The target was a MOSC domain-containing protein from Hyphomicrobiales, with the sequence: MIEITIFPMRSLPDGSATIAERPIDPEFWDVLVQDDNGELLDEKEDLETYGAAEAAVGLFLLKYPDASVDYH

The starting binder was a nanobody, with the sequence: QVQLVETGGGLVQPGGSLRLSCTASGFRIYRRNAHWVRQAPGKGLEWLSSIGGNNGGTSYADSVKGRFTISRDNAKNTLYLQMNSLQPDDTAVYFCAREGHILGGGLRVYWGQGTQVTVSS

Co-folded model of the target and the binder:
């Protein structure tokens, strides 16, 4: 099963990025499309708003119509 | 889709200058660490310079310090390498790279296709 996931993200002091886990507010969002083996099929990163992430999910569902969506 | 495309390579005389560009798509150049790396003919990869995603901090290999400058233009989503005082030893394919995605357990570095720089009389 193909899975589309929205990840809330934040910057780290060393210049890398990681998941923003509660209670940390997200700074941006990544959307990943992965197969049953966890292989990355597609992605859109560094989306500035949650609405932009939802729009990206919508576009991915056109390309991967049987995908499940996981809101993190 | 995350993509990096290098341009600006070419033939230059010793002592000359060249500016390489790396245009990013599918992500923001300022969000993660980015790097310039080169590979001379028959040699391994050599790290040259990095710029920090969040803070813009720069670092350089000793071999290029003072001659090369990494920078970026966030509005154009583009990373640059200004190369001055070029010598034949600088002949290589130059790659830009971005740190791999933290998710999925693997270290997946995103690479461009590279651009050839040739320094020759």
């Amino acid at each position: 099963m193909i899975e589309i996931t929205i990840f809330p993200m934040r910057s780290l002091p060393d210049g890398s990025a990681t998941i923003a886990e509660r209670p940390i507010d997200p700074e941006f969002w990544d959307v990943l499309v992965q197969d049953d083996n966890g292989e990355l099929l597609d992605e859109k990163e560094d989306l500035e708003t949650y609405g932009a992430a939802e729009a990206a999910v919508g576009l991915f569902l056109l390309k991967y119509p049987d995908a499940s969506v996981d809101y993190h | 889709q995350v993509q990096l495309v290098e341009t600006g390579g070419g033939l230059v005389q010793p002592g000359g200058s060249l500016r390489l560009s790396c245009t990013a798509s599918g992500f923001r150049i300022y969000r993660r660490n980015a790097h310039w790396v080169r590979q001379a003919p028959g040699k391994g990869l050599e790290w040259l310079s990095s710029i920090g995603g969040n803070n813009g901090g720069t670092s350089y290999a000793d071999s290029v310090k003072g001659r090369f400058t990494i920078s970026r233009d966030n509005a154009k989503n583009t990373l640059y390498l200004q190369m001055n005082s070029l010598q034949p030893d600088d002949t290589a394919v130059y790659f830009c790279a971005r740190e791999g995605h933290i998710l999925g357990g693997g270290l997946r570095v995103y690479w461009g296709q590279g651009t050839q720089v040739t320094v020759s009389s």

The site lay across several strands of the target and their connecting loops. Much of it was acidic, including E27, D30, D42, E43, E45, D46 and E48, with K44 a positive charge among them. Target F7, M9, I19 and L32 supplied nonpolar surface, and the turn from P13 to G15 offered backbone groups for hydrogen bonding.

Residues are numbered sequentially along each chain, not by an antibody scheme. All structures and effects on binding described here were computed by prediction, and none was measured in a laboratory. Each round applied one or more swaps to the template, the best design up to that point.

In the first round, Y30R/N54S/H101F ranked about the same as the starting design, which remained the template. The swaps added a positive charge to CDR1, shortened a polar side chain in CDR2 and put a nonpolar ring in CDR3. Neither design could be placed reliably on the target, so there were no contacts to compare.

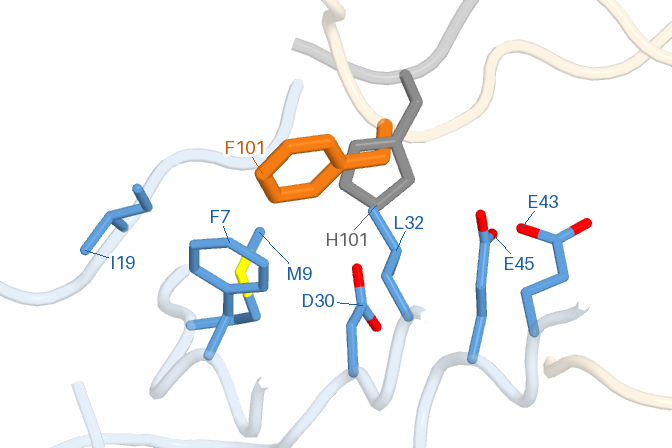
Binder swap H101F, with the old side chain in gray, the new one in orange, and target residues including F7, M9, D30 and L32 in blue. Dashes in these pictures mark polar contacts in a single prediction; only those that persist from model to model count as bonds in the text.

R32Y/N33R/E99R/L103I, in round two, ranked worse. It shifted an arginine one place along CDR1, reversed a charge in CDR3 and changed the branching of a leucine. The binding mode stayed uncertain, but a more positive binder was evidently not enough to suit this acidic target.

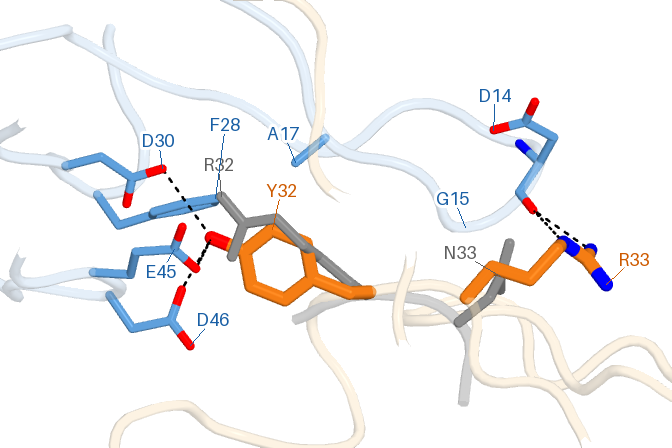
Binder swaps R32Y/N33R with target A17, D30, E45 and D46.

Round three tested R98A alone, and it too ranked worse. Cutting this CDR3 arginine back to a methyl group may have removed an attraction to the target's carboxylates, though no dependable structure was available to show it.

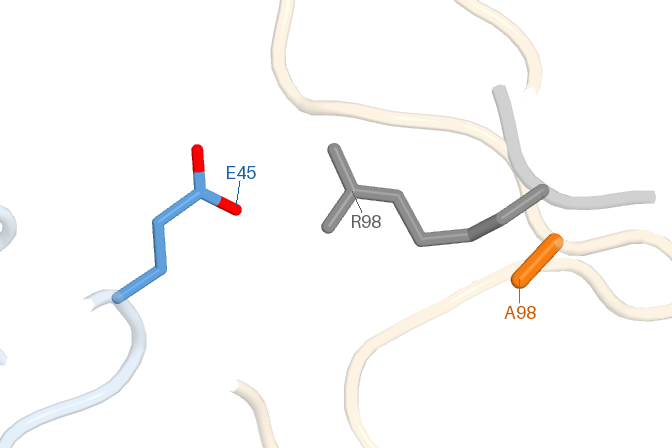
Binder swap R98A with target E45.

With N33L/H101W/L103I, round four ranked roughly level with the template and was set aside. Greater hydrophobic bulk in CDR1 and CDR3 left the nanobody's placement as unsettled as before.

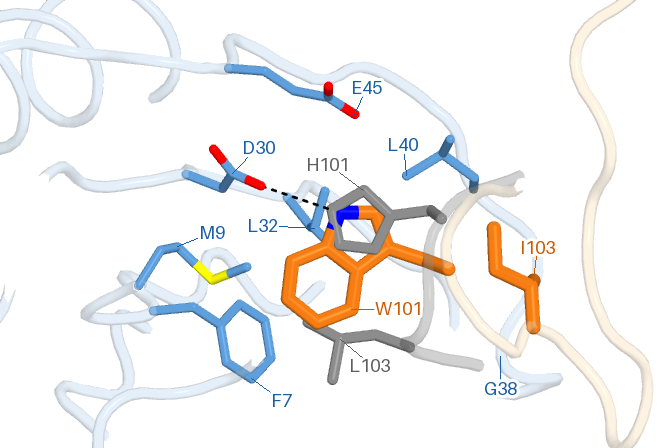
Binder swaps H101W/L103I with target F7, M9, L32 and L40.

The single swap of round five, G26S, ranked better and became the template. The nanobody now took up a defined position, in which its S26, in CDR1, made a backbone hydrogen bond to target K44. Glycine has the same backbone groups but far more freedom, so serine probably helped by restricting the shape of the loop.

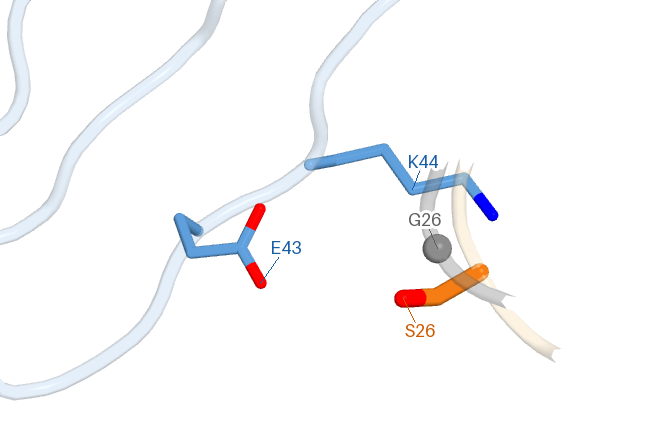
Binder swap G26S with target E43 and K44.

Round six brought R28L/R31L/R32K/G100K, which ranked far worse. In the template, binder R28 had lain against target D46, R31 had formed a salt bridge with target E48, and R32 had paired with target D30, E45 and D46. Binder G100 had only grazed target E45. The variant lost its defined position. Leucine cannot form salt bridges, and lysine spans neighbouring carboxylates less readily than arginine, so disrupted charge pairing was a likely cause, although no swap could be singled out.

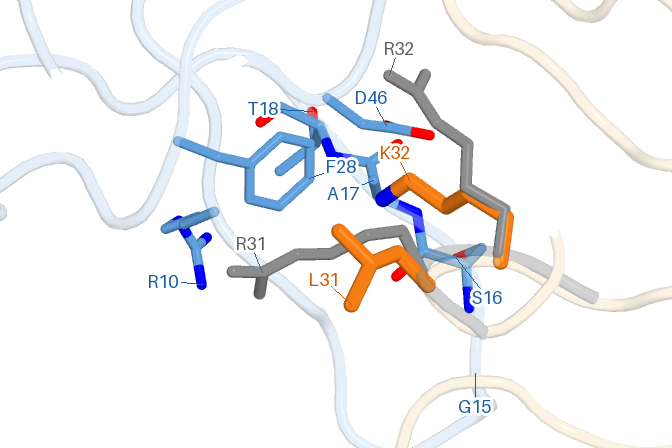
Binder swaps R31L/R32K, overlaid on the template's pose, with target A17, F28 and D46.

S26G/R31S/N55G/R108P also ranked far worse in round seven, leaving no trustworthy complex. It undid the gain at position 26 and removed binder R31, which had rested on target F28 and D46 while pairing with E48. It also gave up the hydrogen bond from binder N55 to the backbone of target P13, and the contact of binder R108 with target L40. Any of these losses could have contributed.

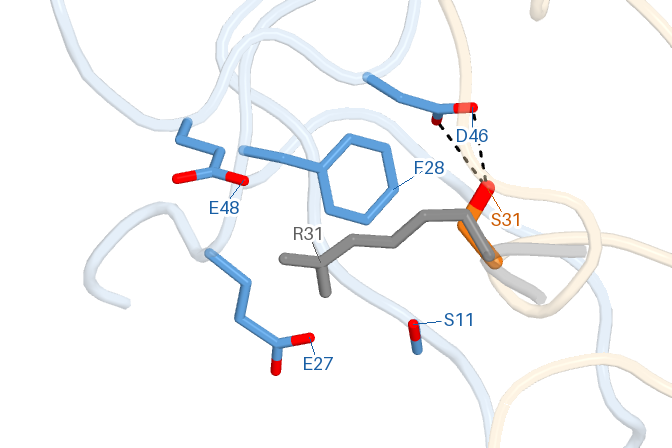
Binder swap R31S with target E27, F28, D46 and E48.

In round eight, R28T/I29V/G104R ranked on a par with the template and was not kept. Binder T28 preserved the backbone hydrogen bond to target D46 and added one through its hydroxyl, while positions 29 and 104 made no lasting contact before or after. Elsewhere, binder S26 exchanged target K44 for E43 and E45, and binder N55 and H101 lost hydrogen bonds. Gains and losses apparently cancelled, and position 28 seemed not to need a charge.

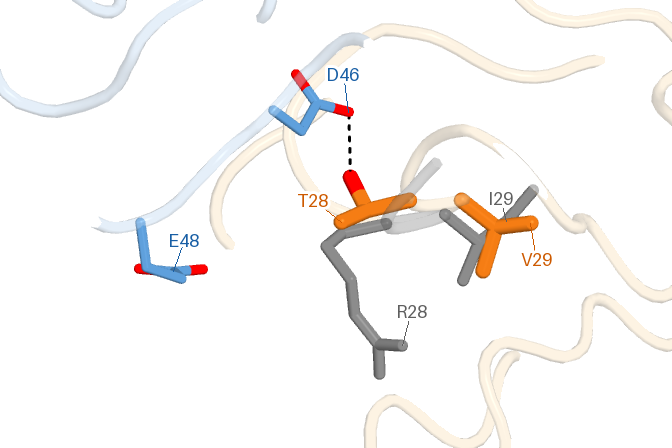
Binder swaps R28T/I29V with target D46 and E48.

The ninth round, R98A/G100D/L103R, ranked far worse. Binder R98 had formed salt bridges with target E45 and D46, and L103 had nestled against target L32 and L40. The swaps removed that pairing, put an acid beside target E45 and introduced a charge at a nonpolar contact. Each could have helped to unseat the binder, which no longer had a clear position, but only R98A had been shown to be unfavorable alone.

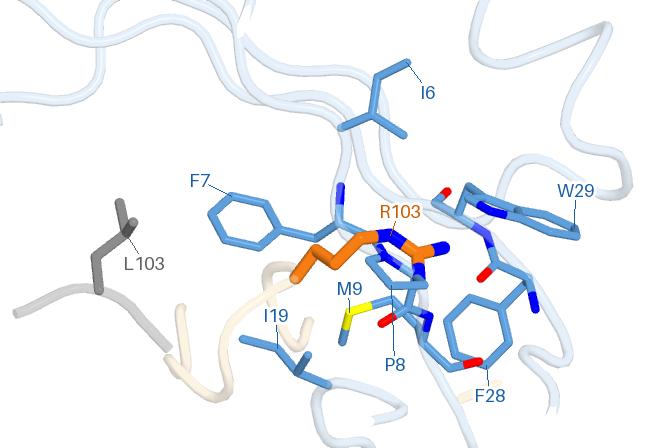
Binder swap L103R, overlaid on the template's pose, with target F7, M9 and I19.

N54S/I102P/V109I ranked better in round ten, and all three swaps were carried forward. In CDR2, N54 had hydrogen-bonded to target S11, whereas the shorter serine bonded to the backbone of target L12. In CDR3, P102 brushed target M9, A17 and T18, where isoleucine had made no steady contact, and position 109 stayed off the interface. A closer fit at the turn or a stiffer CDR3 could have accounted for the gain.

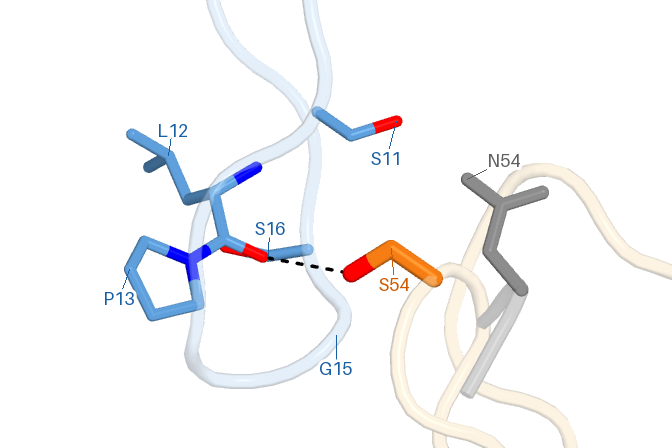
Binder swap N54S with target S11, L12, P13 and G15.

Round eleven combined R28Y/N33H/E99Y/H101I and ranked far worse, with no reliable placement. Binder H101 had sat among target F7, M9 and L32 while hydrogen-bonding to D30, a mixed role that isoleucine could not fill. The other swaps set rings where the binder had approached target D46, G15 and S16, so crowding was also a possible cause.

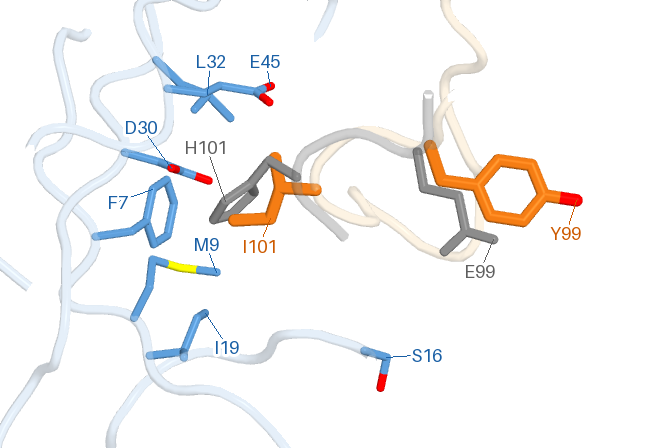
Binder swaps E99Y/H101I with target F7, M9, S16, D30 and L32.

The twelfth round introduced R28S/A34T/G57I/E99D, which ranked better and supplied the next template. Binder S28 held target D46 much as arginine had. Positions 34 and 57 remained out of steady contact, and D99 withdrew from a glancing contact with target S16. New bonds appeared elsewhere, as binder Q1 and S26 paired backbone to backbone with target E43 and E45, respectively, and S54 switched to the backbone of target G15. The benefit may therefore have been indirect, since contacts at the swapped positions did not explain it.

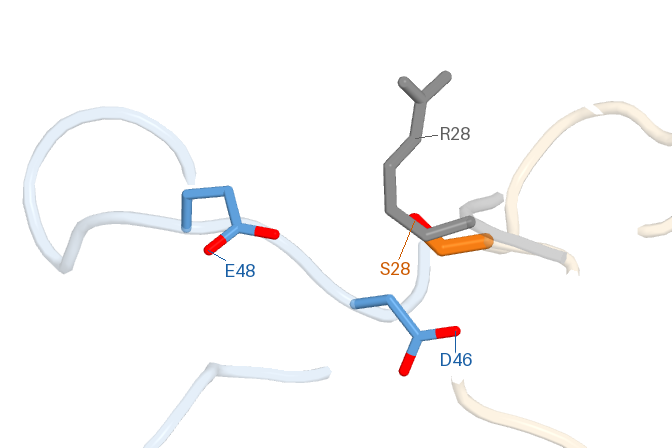
Binder swap R28S with target D46 and E48.

N55G/G105S/I109Y, in round thirteen, ranked far worse and left the binding mode unresolved. Of the residues replaced, only N55 had consistently engaged the target, bonding to the backbone of P13 and D14 and lying against G15. Loss of its amide was the most direct explanation, though the other swaps might have reshaped CDR3.

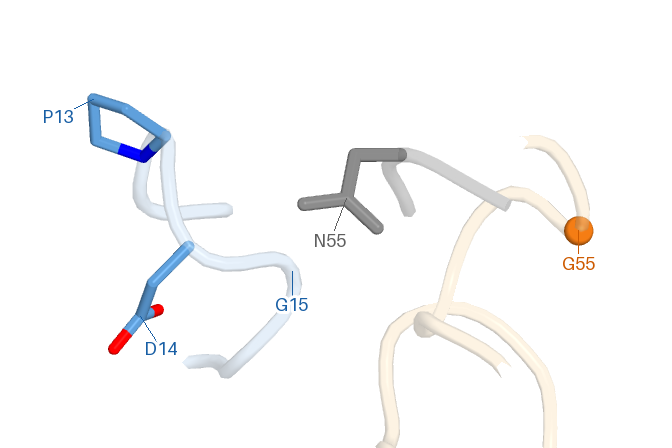
Binder swap N55G, overlaid on the template's pose, with target P13, D14 and G15.

When round fourteen restored two original residues through S28R/S54N, the design ranked worse. Position 28 kept the same contacts with target D46. Binder N54 touched target S11 and still hydrogen-bonded to G15, but the backbone-to-backbone bond with G15 disappeared, as did the packing of binder N55 there. This suggested that serine fitted the turn more neatly, although the two reversions were not separated.

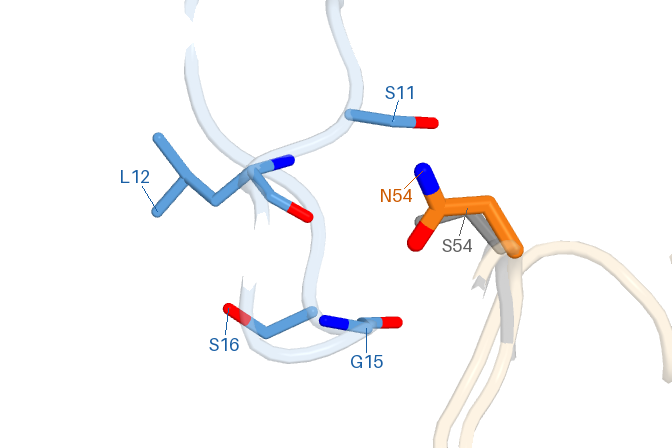
Binder swap S54N with target S11, L12, G15 and S16.

In round fifteen, S26D/I29V ranked better and was adopted. Binder D26 retained the backbone pairing with target E45, and its side chain now lay along target K44 and formed a salt bridge with it. Position 29 still made no steady contact and had been part of a neutral round earlier, so the aspartate was the likelier contributor. An acid could thus be accommodated on a largely acidic target where its immediate partner was a lysine.

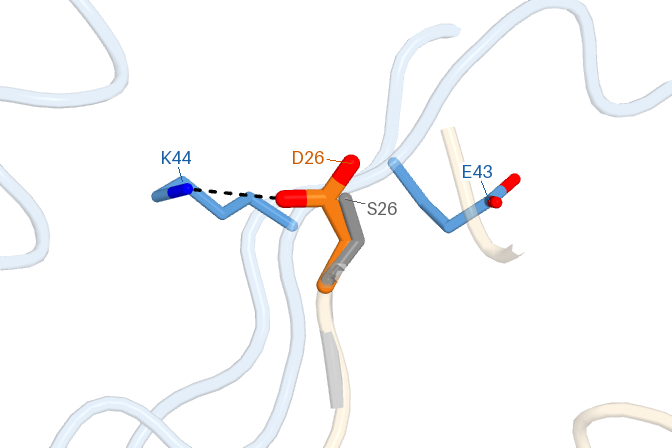
Binder swap S26D with target E43 and K44.

S28N/R32L/L103M ranked far worse in round sixteen, and the predicted complex lost its definition. Leucine could not replace the salt bridges from binder R32 to target D30, E45 and D46, which was probably the main loss. The accompanying swaps may also have disturbed the contacts of binder S28 with target D46 and of L103 with target F7 and I19.

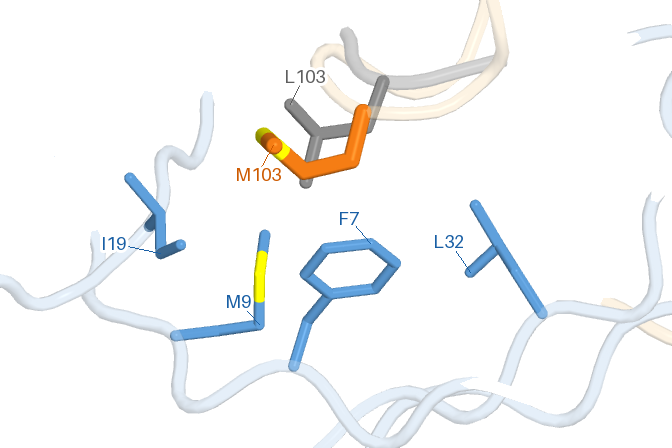
Binder swap L103M with target F7, M9, I19 and L32.

On its own, L103Y ranked worse in round seventeen. Tyrosine kept leucine's contacts with target F7 and I19, spread onto M9 and L32, and hydrogen-bonded to D30. However, the backbone bond to target Q34 was lost, and binder H101 no longer bonded to D30. The larger side chain seemed to compete with its neighbour, so that touching more of the target brought no advantage.

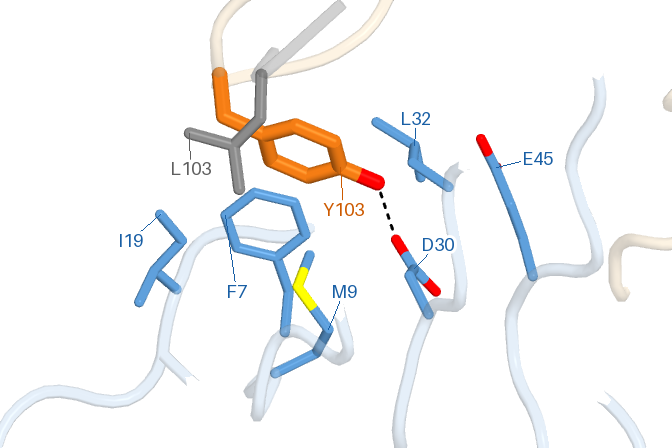
Binder swap L103Y with target F7, M9, I19, D30 and L32.

Round eighteen, R32S/G53P, ranked far worse and gave no dependable placement. Serine lacked the reach and charge with which binder R32 had engaged target D30, E45 and D46. Binder G53 had paired with the backbone of target G15, an arrangement that proline, rigid and without an amide hydrogen, might well have prevented.

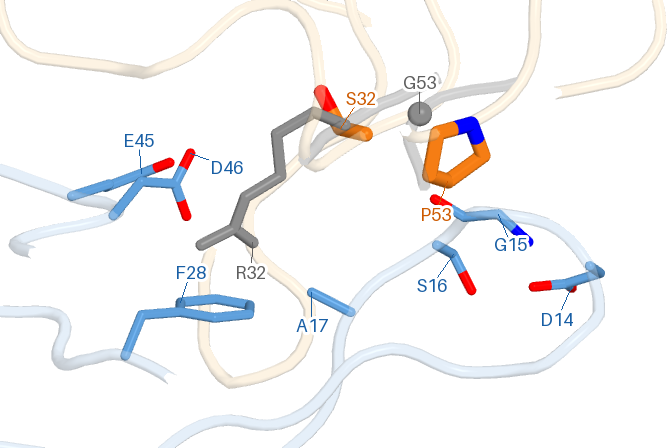
Binder swaps R32S/G53P, overlaid on the template's pose, with target G15, A17, E45 and D46.

The best design overall was the template from round fifteen: QVQLVETGGGLVQPGGSLRLSCTASDFSVYRRNTHWVRQAPGKGLEWLSSIGGSNGITSYADSVKGRFTISRDNAKNTLYLQMNSLQPDDTAVYFCARDGHPLGGGLRIYWGQGTQVTVSS

It carried G26D/R28S/I29V/A34T/N54S/G57I/E99D/I102P/V109I and ranked far better than the start, although its interface was predicted with only moderate confidence.

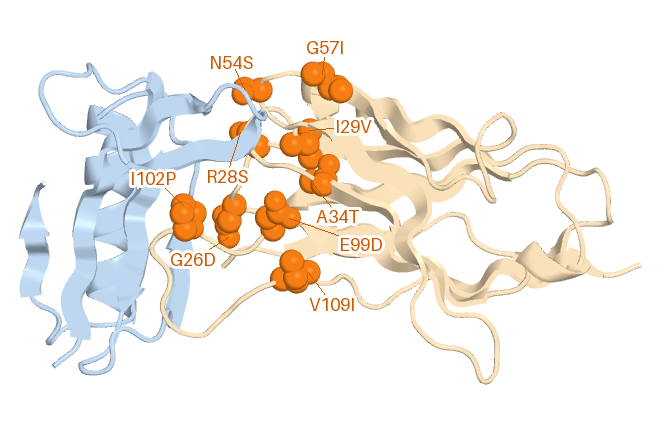
The whole final complex, with the target in pale blue, the binder in pale orange and side chains that differ from the start as orange spheres.

The predictions favored charges matched to local partners. On the binder, that meant arginine at 31 for target E27 and E48, at 32 for D30, E45 and D46, and at 98 for E45, together with aspartate at 26 for target K44. Backbone bonds from the binder's N-terminus and CDR1 ran along target L41 to D46, and a small serine sufficed at binder position 28. The target's L12 to G15 turn was best met by the compact G53, S54 and N55 of CDR2. In CDR3, the favored pair was H101, able both to pack and to bond with target D30, and L103, a medium-sized nonpolar residue against target F7 and I19.

The predictions disfavored glycine at 26, alanine at 98 and tyrosine at 103, each on the evidence of a single swap. Every design that replaced binder R31, R32, G53 or N55 also ranked worse, though always with other swaps present. The results argued for keeping those residues and against adding positive charge or bulk without a specific partner on the target.